The target is a bacterial aspartate 1-decarboxylase, the enzyme that converts aspartate to β-alanine. The site combines a helical patch with neighbouring strands and loops, placing charged side chains beside exposed hydrophobic ones.

Target sequence: MYRRMLKSKIHRARITGCELHYEGSIAIDESLLRASNILPFEQVDVYNVNNGARFSTYVIPAPPGSGEVRLNGAAARLGMPGDIVIIASYCMVDEVSLQLGTFRPVMVYVNEDNRITSVKEITDLWAGLDFSEKRVAF

Starting binder, a nanobody (VHH) of 118 residues: QVQLVQSGGGLVQAGGSLRLSCAASVRLSNLLVIGWYRQAPGKQRELVADIYTPNSIKYADSGKGRFTISRDNAKNTVYLQMNRLKPEDTAVYYCHAEELNSRGEQAWGQGTQVTVSS

Backbone model:
Amino acid sequence: MYRRMLKSKIHRARITGCELHYEGSIAIDESLLRASNILPFEQVDVYNVNNGARFSTYVIPAPPGSGEVRLNGAAARLGMPGDIVIIASYCMVDEVSLQLGTFRPVMVYVNEDNRITSVKEITDLWAGLDFSEKRVAF
Amino acid sequence: QVQLVQSGGGLVQAGGSLRLSCAASVRLSNLLVIGWYRQAPGKQRELVADIYTPNSIKYADSGKGRFTISRDNAKNTVYLQMNRLKPEDTAVYYCHAEELNSRGEQAWGQGTQVTVSS
Repeated sequence: MYRRMLKSKIHRARITGCELHYEGSIAIDESLLRASNILPFEQVDVYNVNNGARFSTYVIPAPPGSGEVRLNGAAARLGMPGDIVIIASYCMVDEVSLQLGTFRPVMVYVNEDNRITSVKEITDLWAGLDFSEKRVAF
Repeated sequence: QVQLVQSGGGLVQAGGSLRLSCAASVRLSNLLVIGWYRQAPGKQRELVADIYTPNSIKYADSGKGRFTISRDNAKNTVYLQMNRLKPEDTAVYYCHAEELNSRGEQAWGQGTQVTVSS
């Protein structure tokens, strides 16, 4: 049996731009993508903390270290510069891999300039997690 | 302040192999990225290979298929294995890292010469 599991998230990044007339996508700083194990053209879910919008799109890379998070196309209607988003990627994991503990979700945390401040690899799915500064509600 | 101490390098004939080492003064998990750049005479410094935390590896096209980056977290050390070396690989090789913190501070190793003779 396979389960759809959170592979990674980029937590509380800020939207830096919206371009309605570009092809639909989300452009994301390559450093963020690499730290979160997200490939170009991979599908991501985007959760807008400011307005509650939730949508899916594919990723294109922006220059590494740029801090860029840009909504393109129809996605540009679902946020605005300065909005805080959670960018989540999911994958299918078989039950055996989960039981062996080889699946390790990755949490990427950023500051207000979208600079990575912490990368956490989850090694025990059932461990009590202390999110005193970083609790995530889904 | 991260310090990077390189070892390895030297003179090798074309087709030969070398392994470069770079020891960091901090745990590798404290680094956002660690890897290797090179600079040939009269050219700009260029990426060879790097590892982003936790496990994203990138290779430049010039060494793809011949070079392998790896790490030993217990020794805080990253390696570049260079196989089937060509004269075009002659350069000074630099270890590079960026810290995983809000300042994004960068560090460079001292450089090591790799010379590939025909």

All structures and binding effects described here come from computational prediction, not from laboratory measurement. Numbering is sequential along each chain rather than by an antibody scheme, and residues belong to the binder unless assigned to the target.

At the start, CDR2 faces the helix. Asp50 and Lys58 form salt bridges with target Arg34 and Glu30 respectively, Tyr52 and Ser56 supply hydrogen bonds, and Pro54 rests on target Ala35. Leu32, Thr53 and Leu100 together cover target Ile116 and Val119, while Glu98 pairs with target Arg115. Each round is built on, and compared with, the best design so far, called the baseline.

Round 1. What does p.Glu98Lys do in CDR3?

Prediction: The predicted effect is strongly negative, and the baseline stays. Glu98 forms a salt bridge with target Arg115, so lysine probably turns attraction into repulsion. The variant cannot be placed reliably on the target, which leaves its new contacts unknown.

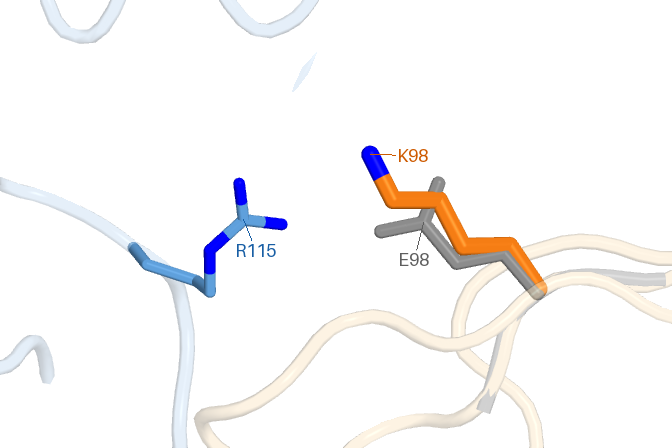
The p.Glu98Lys variant is overlaid on the earlier pose near target Arg115, with the old side chain gray, the new one orange and the target blue. Only one of the repeated predictions is pictured each time, with dashes for its possible hydrogen bonds; a bond that most other predictions lack is treated as absent in the text.

Round 2. How does p.Gly104Leu in CDR3 fare?

Prediction: The variant is expected to be a weaker binder and is dropped. Gly104 only grazes target Arg115, and no dependable pose emerges with leucine. A bulky hydrophobic group may suit this charged neighbour poorly.

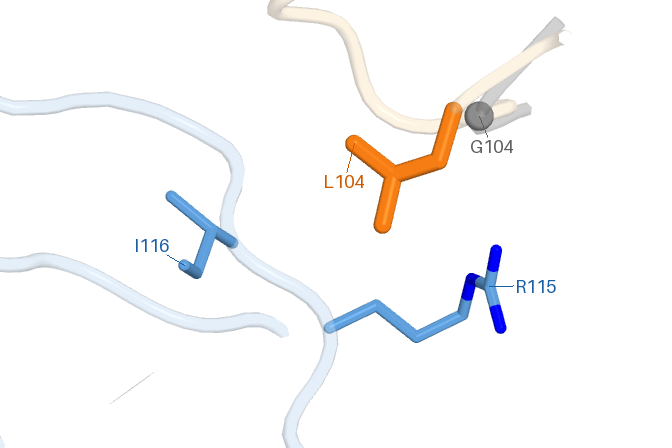
The p.Gly104Leu mutation is shown with target Arg115 and Ile116.

Round 3. What follows from p.Pro54Leu + p.Ser56Arg + p.Leu100Tyr + p.Asn101Asp?

Prediction: A much weaker binder is expected, so the baseline holds. Arginine replaces a hydrogen-bonding partner of target Arg34 and may repel it. Larger side chains at 54 and 100 could also crowd target Ala35, Ile116 and Val119, whereas Asn101 has little contact to lose. The new pose is uncertain, and no single mutation can be blamed.

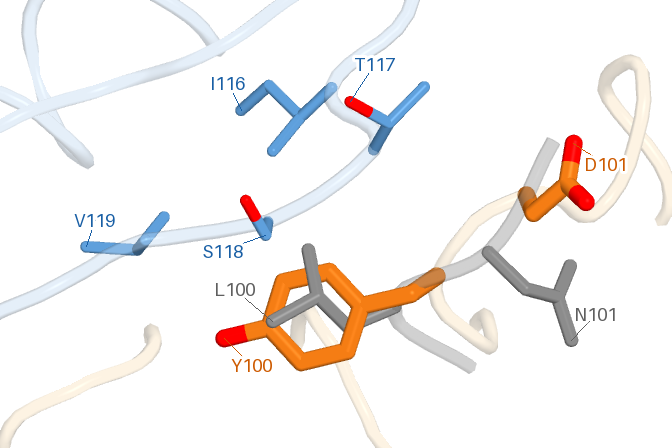
The pair p.Leu100Tyr + p.Asn101Asp appears beside target Ile116 through Val119.

Round 4. What is the effect of p.Pro54Ala + p.Lys58Tyr + p.Leu100Val + p.Asn101Thr?

Prediction: The predicted effect is negative, and the set is discarded. Tyrosine cannot reproduce the salt bridge from Lys58 to target Glu30, and the shorter valine may reach target Ile116 and Val119 less well. Both ideas are inferences, since the variant has no trustworthy placement.

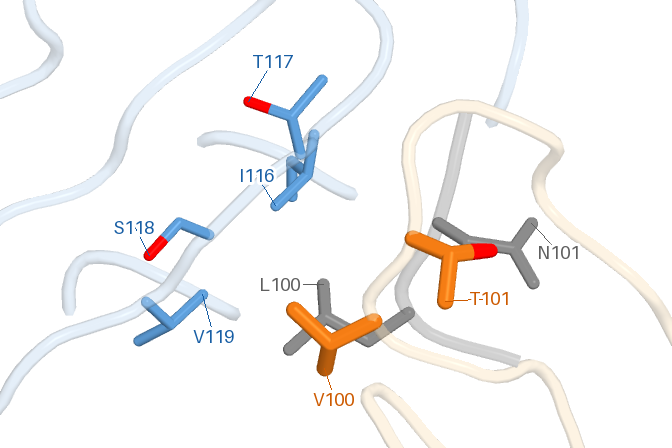
Target Ile116 through Val119 are drawn with p.Leu100Val + p.Asn101Thr.

Round 5. What happens with p.Pro54Gly alone?

Prediction: This is expected to be a far weaker binder, and proline stays. Pro54 lies against target Ala35, while the glycine variant finds no clear pose. Glycine removes both a nonpolar ring and a backbone restraint, so CDR2 may lose shape as well as packing.

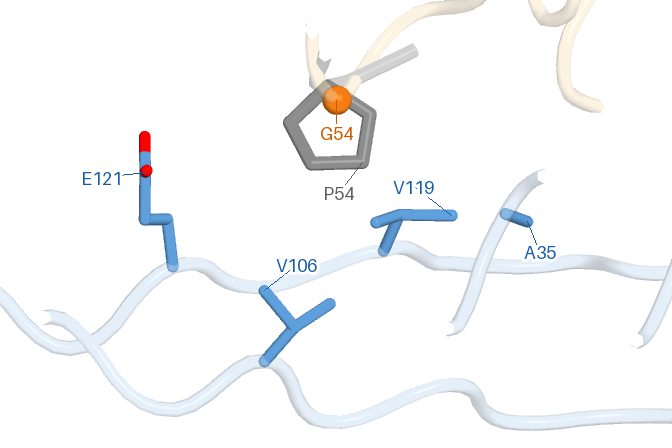
An overlay on the earlier pose shows p.Pro54Gly with target Ala35, Val106, Val119 and Glu121.

Round 6. How does p.Ser102Gln in CDR3 compare?

Prediction: The predicted effect is neutral, and serine is retained. Ser102 only brushes the target, whereas glutamine hydrogen-bonds to target Asn111, makes a backbone hydrogen bond with target Arg115 and leans on target Thr117. Ile57 also gains a backbone hydrogen bond to target Arg34. However, that arginine loses its Asp50 salt bridge and Ser56 backbone bond, and Tyr52 loses its bond to target Ser31. Gains and losses appear to cancel.

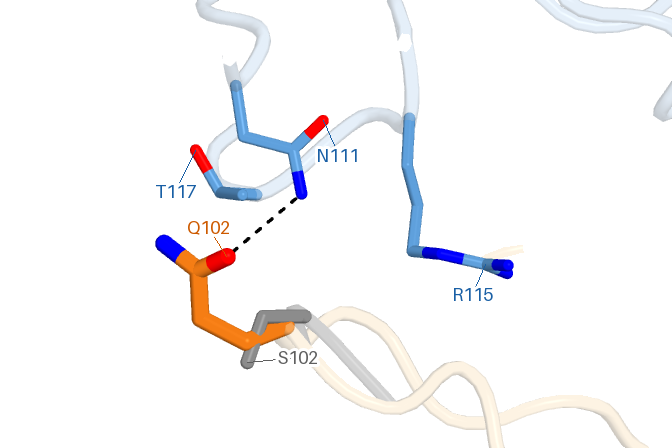
The p.Ser102Gln mutation is drawn among target Asn111, Arg115 and Thr117.

Round 7. What comes of p.Leu32Ile + p.Ser56Glu + p.Ile57Val + p.Lys58Arg?

Prediction: The variant is expected to bind much more weakly and is set aside. In the baseline, Leu32 touches target Ile116, while Ser56, Lys58 and, marginally, Ile57 meet target Arg34. Glutamate seems a natural partner for arginine, but larger side chains at 56 and 58 may not fit. No reliable pose is available to check this.

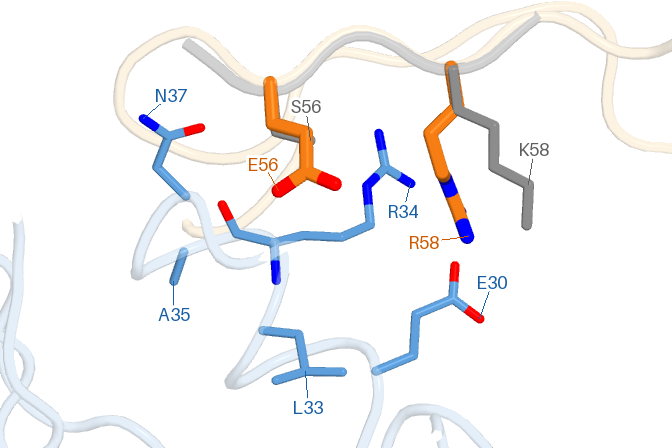
Laid onto the earlier pose, p.Ser56Glu + p.Lys58Arg appears near target Glu30, Arg34 and Asn37.

Round 8. What does p.Leu32His + p.Tyr52Thr + p.Thr53Ile + p.Ser102Tyr do?

Prediction: Its predicted effect is strongly negative, leaving the baseline unchanged. Tyr52 hydrogen-bonds to target Ser31 and lies against target Arg34, a span threonine probably cannot cover. Histidine also brings polarity to the contact with target Ile116. With the pose unresolved, each mutation's share is unknown.

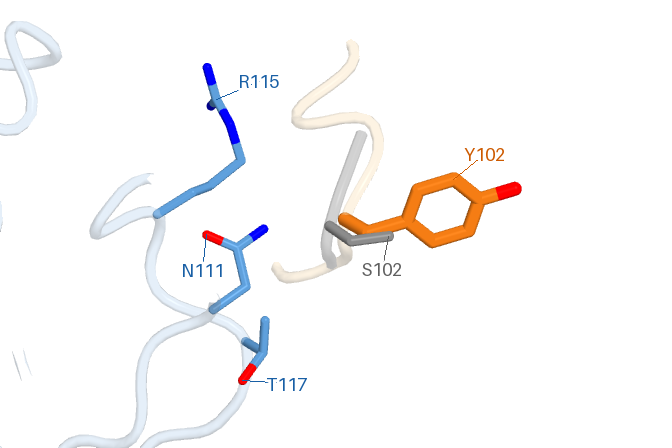
The p.Ser102Tyr mutation is superimposed on the earlier pose beside target Asn111, Arg115 and Thr117.

Round 9. How does p.Tyr52His + p.Pro54Met + p.Asn55His + p.Ser102Thr fare?

Prediction: A far weaker binder is expected, and nothing carries forward. Asn55 and Ser102 scarcely reach the target, so the likelier causes are the loss of tyrosine against target Ser31 and Arg34 and of proline against target Ala35. The variant has no convincing placement to confirm either.

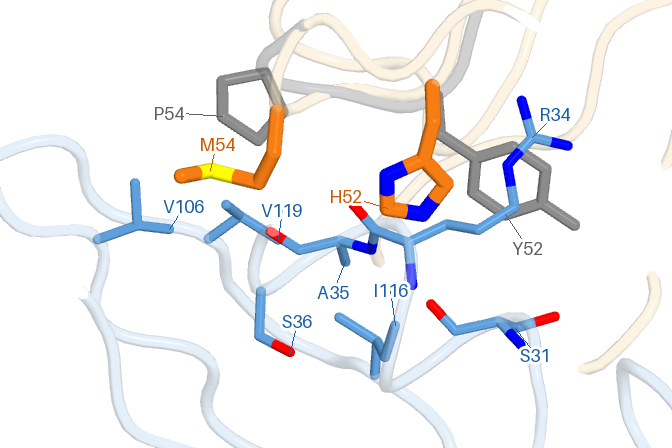
An overlay on the earlier pose shows p.Tyr52His + p.Pro54Met near target Ser31, Arg34 and Ala35.

Round 10. What happens with p.Gly104Asn?

Prediction: The predicted effect is positive, and this becomes the baseline. Asparagine settles against target Arg115, which glycine only skims, although Pro54 loses its contact with target Ala35. A compact polar amide plausibly suits the arginine better than the leucine of round 2.

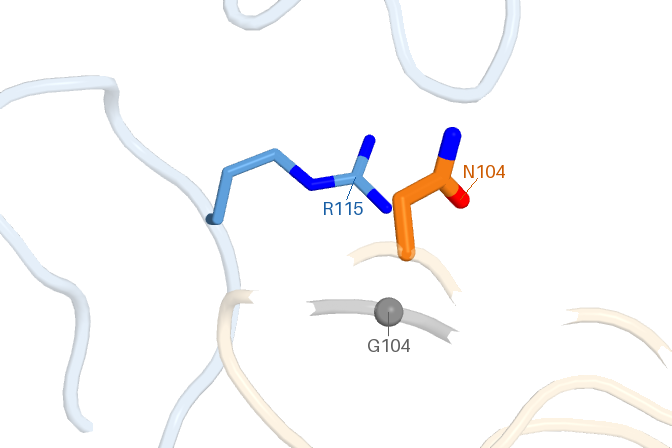
The p.Gly104Asn mutation is shown beside target Arg115.

Round 11. What follows from p.Leu32Glu + p.Ser56Leu + p.Lys58Arg + p.Asn104Tyr?

Prediction: This design is expected to be a much weaker binder and is dropped. Its pose is uncertain, but the old contacts suggest mismatches: a charge arrives beside hydrophobic target Ile116, and leucine offers no side-chain hydrogen bond to target Arg34. The partners of target Glu30 and Arg115 change too.

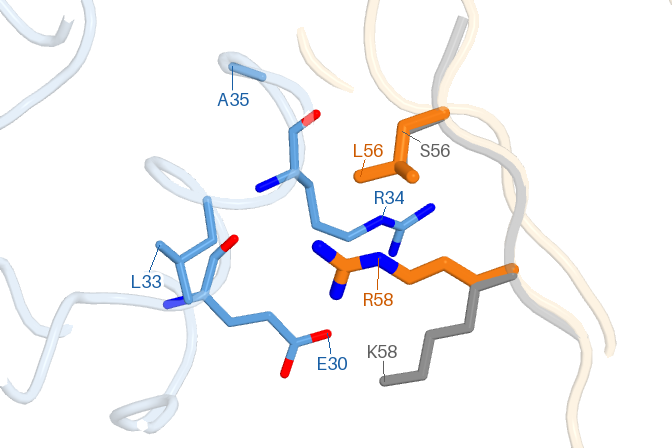
Superimposed on the earlier pose, p.Ser56Leu + p.Lys58Arg is drawn with target Glu30 and Arg34.

Round 12. What is the effect of p.Thr53Val + p.Ser56Asn + p.Asn101Asp + p.Arg103Asn?

Prediction: A stronger binder is expected, and all four mutations enter the baseline. Val53 keeps the contact with target Val119, now with a wholly nonpolar side chain, and Asn56 preserves the hydrogen bonds to target Arg34. Position 101, previously marginal, gains a backbone-to-backbone hydrogen bond with target Ile116 and rests on target Thr117. Position 103 has no stable contact before or after. The added backbone pairing may help, but the credit belongs to the set.

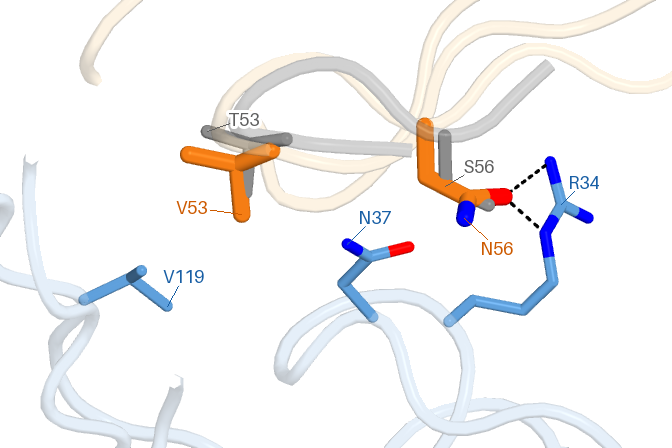
The pair p.Thr53Val + p.Ser56Asn appears with target Arg34, Asn37 and Val119.

Round 13. What comes of p.Tyr52Glu + p.Val53Tyr + p.Pro54Leu + p.Asp101Asn?

Prediction: The predicted effect is strongly negative, so the baseline stands. The set removes the aromatic ring from target Ser31 and Arg34, adds bulk at target Val119 and reverts position 101. It also replaces Pro54, which by now sits against target Val106, Val119 and Glu121. Any of these could contribute, and no credible pose results.

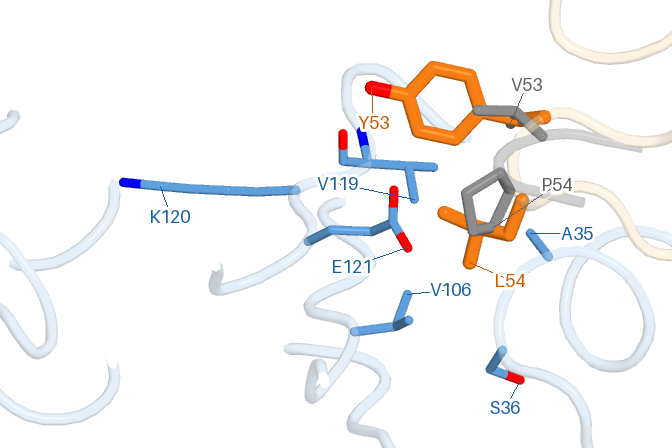
Laid onto the earlier pose, p.Val53Tyr + p.Pro54Leu is shown near target Val106, Val119 and Glu121.

Round 14. What does p.Glu99Leu do in CDR3?

Prediction: Binding is expected to stay about the same, and glutamate remains. Neither side chain makes lasting contact with the target, which probably explains why this charge is dispensable.

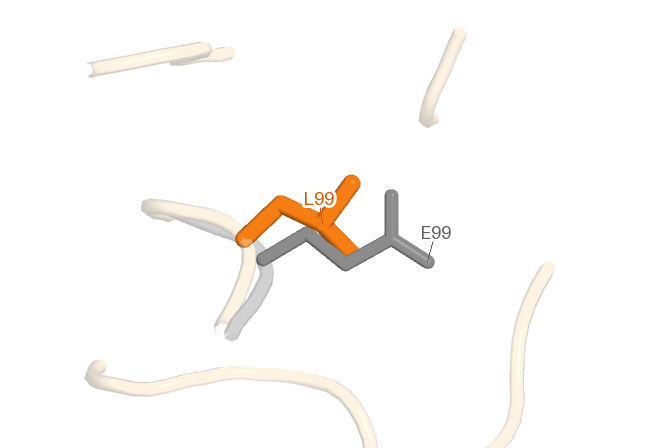
The p.Glu99Leu mutation is shown with no target residue near enough to draw.

Round 15. How does p.Asn30Asp + p.Val33Phe + p.Ile34Val + p.Asn104Gly compare?

Prediction: The variant is expected to be a stronger binder and becomes the baseline. The three CDR1 positions make no persistent target contact in either design. Glycine gives up the packing of Asn104 on target Arg115, while Glu98 regains its salt bridge to that arginine, which had lapsed. CDR1 may act indirectly by shaping the loops, but the contacts do not establish the cause.

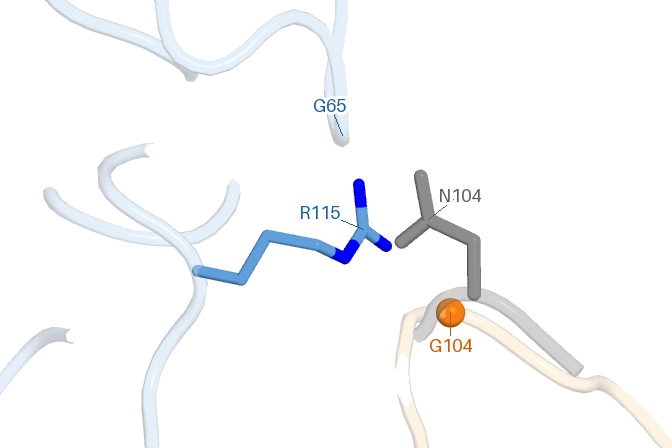
Target Gly65 and Arg115 are drawn with p.Asn104Gly.

Round 16. What happens with p.Leu32His + p.Asp50Lys + p.Asn56Ser + p.Asn103Arg?

Prediction: A large negative effect is predicted, and the set is discarded. Lysine replaces the acidic partner of target Arg34, and arginine returns near target Arg115, so repulsion is plausible. Leu32's packing on target Ile116 and Asn56's hydrogen bonds to target Arg34 and Asn37 may also suffer. The new contacts cannot be determined reliably.

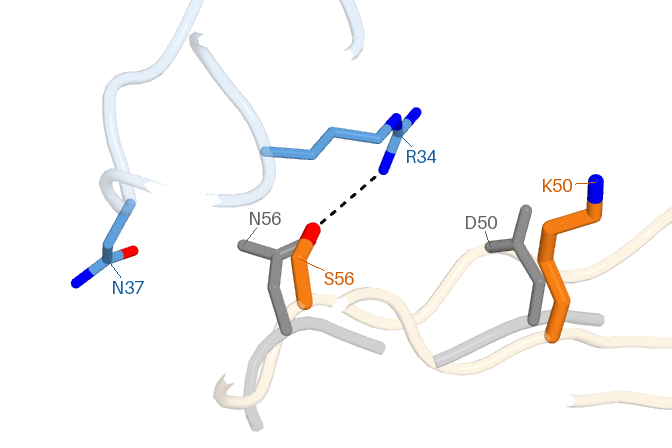
An overlay on the earlier pose shows p.Asp50Lys + p.Asn56Ser with target Arg34 and Asn37.

Round 17. What is the effect of p.Asn103Asp?

Prediction: The predicted effect is neutral, and asparagine is kept. Both residues only brush target Arg115, so the added negative charge apparently finds no salt bridge.

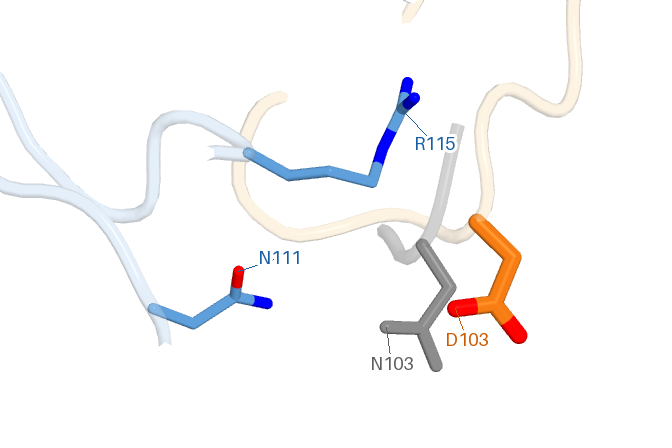
The p.Asn103Asp mutation appears near target Asn111 and Arg115.

The best design overall is that of round 15, carrying p.Asn30Asp + p.Val33Phe + p.Ile34Val + p.Thr53Val + p.Ser56Asn + p.Asn101Asp + p.Arg103Asn. It is expected to be a much stronger binder than the starting nanobody, with moderate confidence in the modelled interface.

Final sequence: QVQLVQSGGGLVQAGGSLRLSCAASVRLSDLLFVGWYRQAPGKQRELVADIYVPNNIKYADSGKGRFTISRDNAKNTVYLQMNRLKPEDTAVYYCHAEELDSNGEQAWGQGTQVTVSS

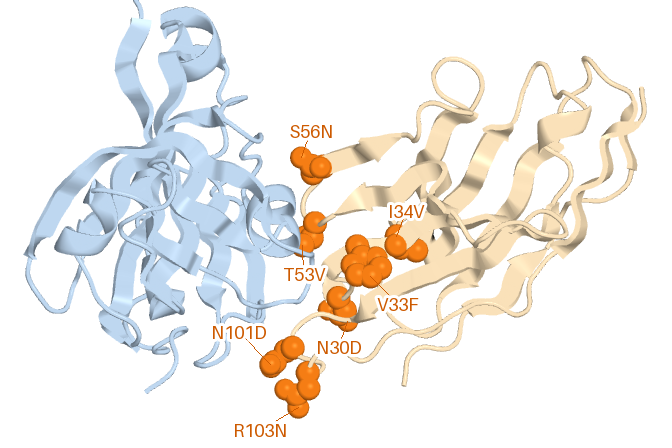
The final complex shows the target in pale blue and the binder in pale orange, with side chains that differ from the start as orange spheres.

At the target helix, the predictions favor a polar network centred on target Arg34. It takes an acid at binder position 50 for the salt bridge, tyrosine at 52 to pack there and bond to target Ser31, and a small hydrogen-bonding residue at 56, where asparagine also reaches target Asn37. Lys58 pairs with target Glu30, despite lying close to the arginine's like charge.

Beside the helix, they favor moderately sized nonpolar side chains: Leu32 and Leu100 on target Ile116, Val53 on target Val119, and Pro54 against target Val106 and Glu121. In CDR3, Glu98 pairs with target Arg115, and Asp101 bonds through its backbone to target Ile116. Glu98 and Pro54 are supported by single mutations, whereas these other preferences rest on contacts and combined changes.

The predictions argue against lysine at 98, glycine at 54 and leucine at 104, where glycine or asparagine serves depending on the surrounding sequence. More tentatively, they disfavor new positive charge near target Arg34, polar replacements for Leu32 and loss of Tyr52. The single mutations tried at 99, 102 and 103 bring no predicted gain, and extra contacts at the edge seem worth little when central ones are lost in exchange.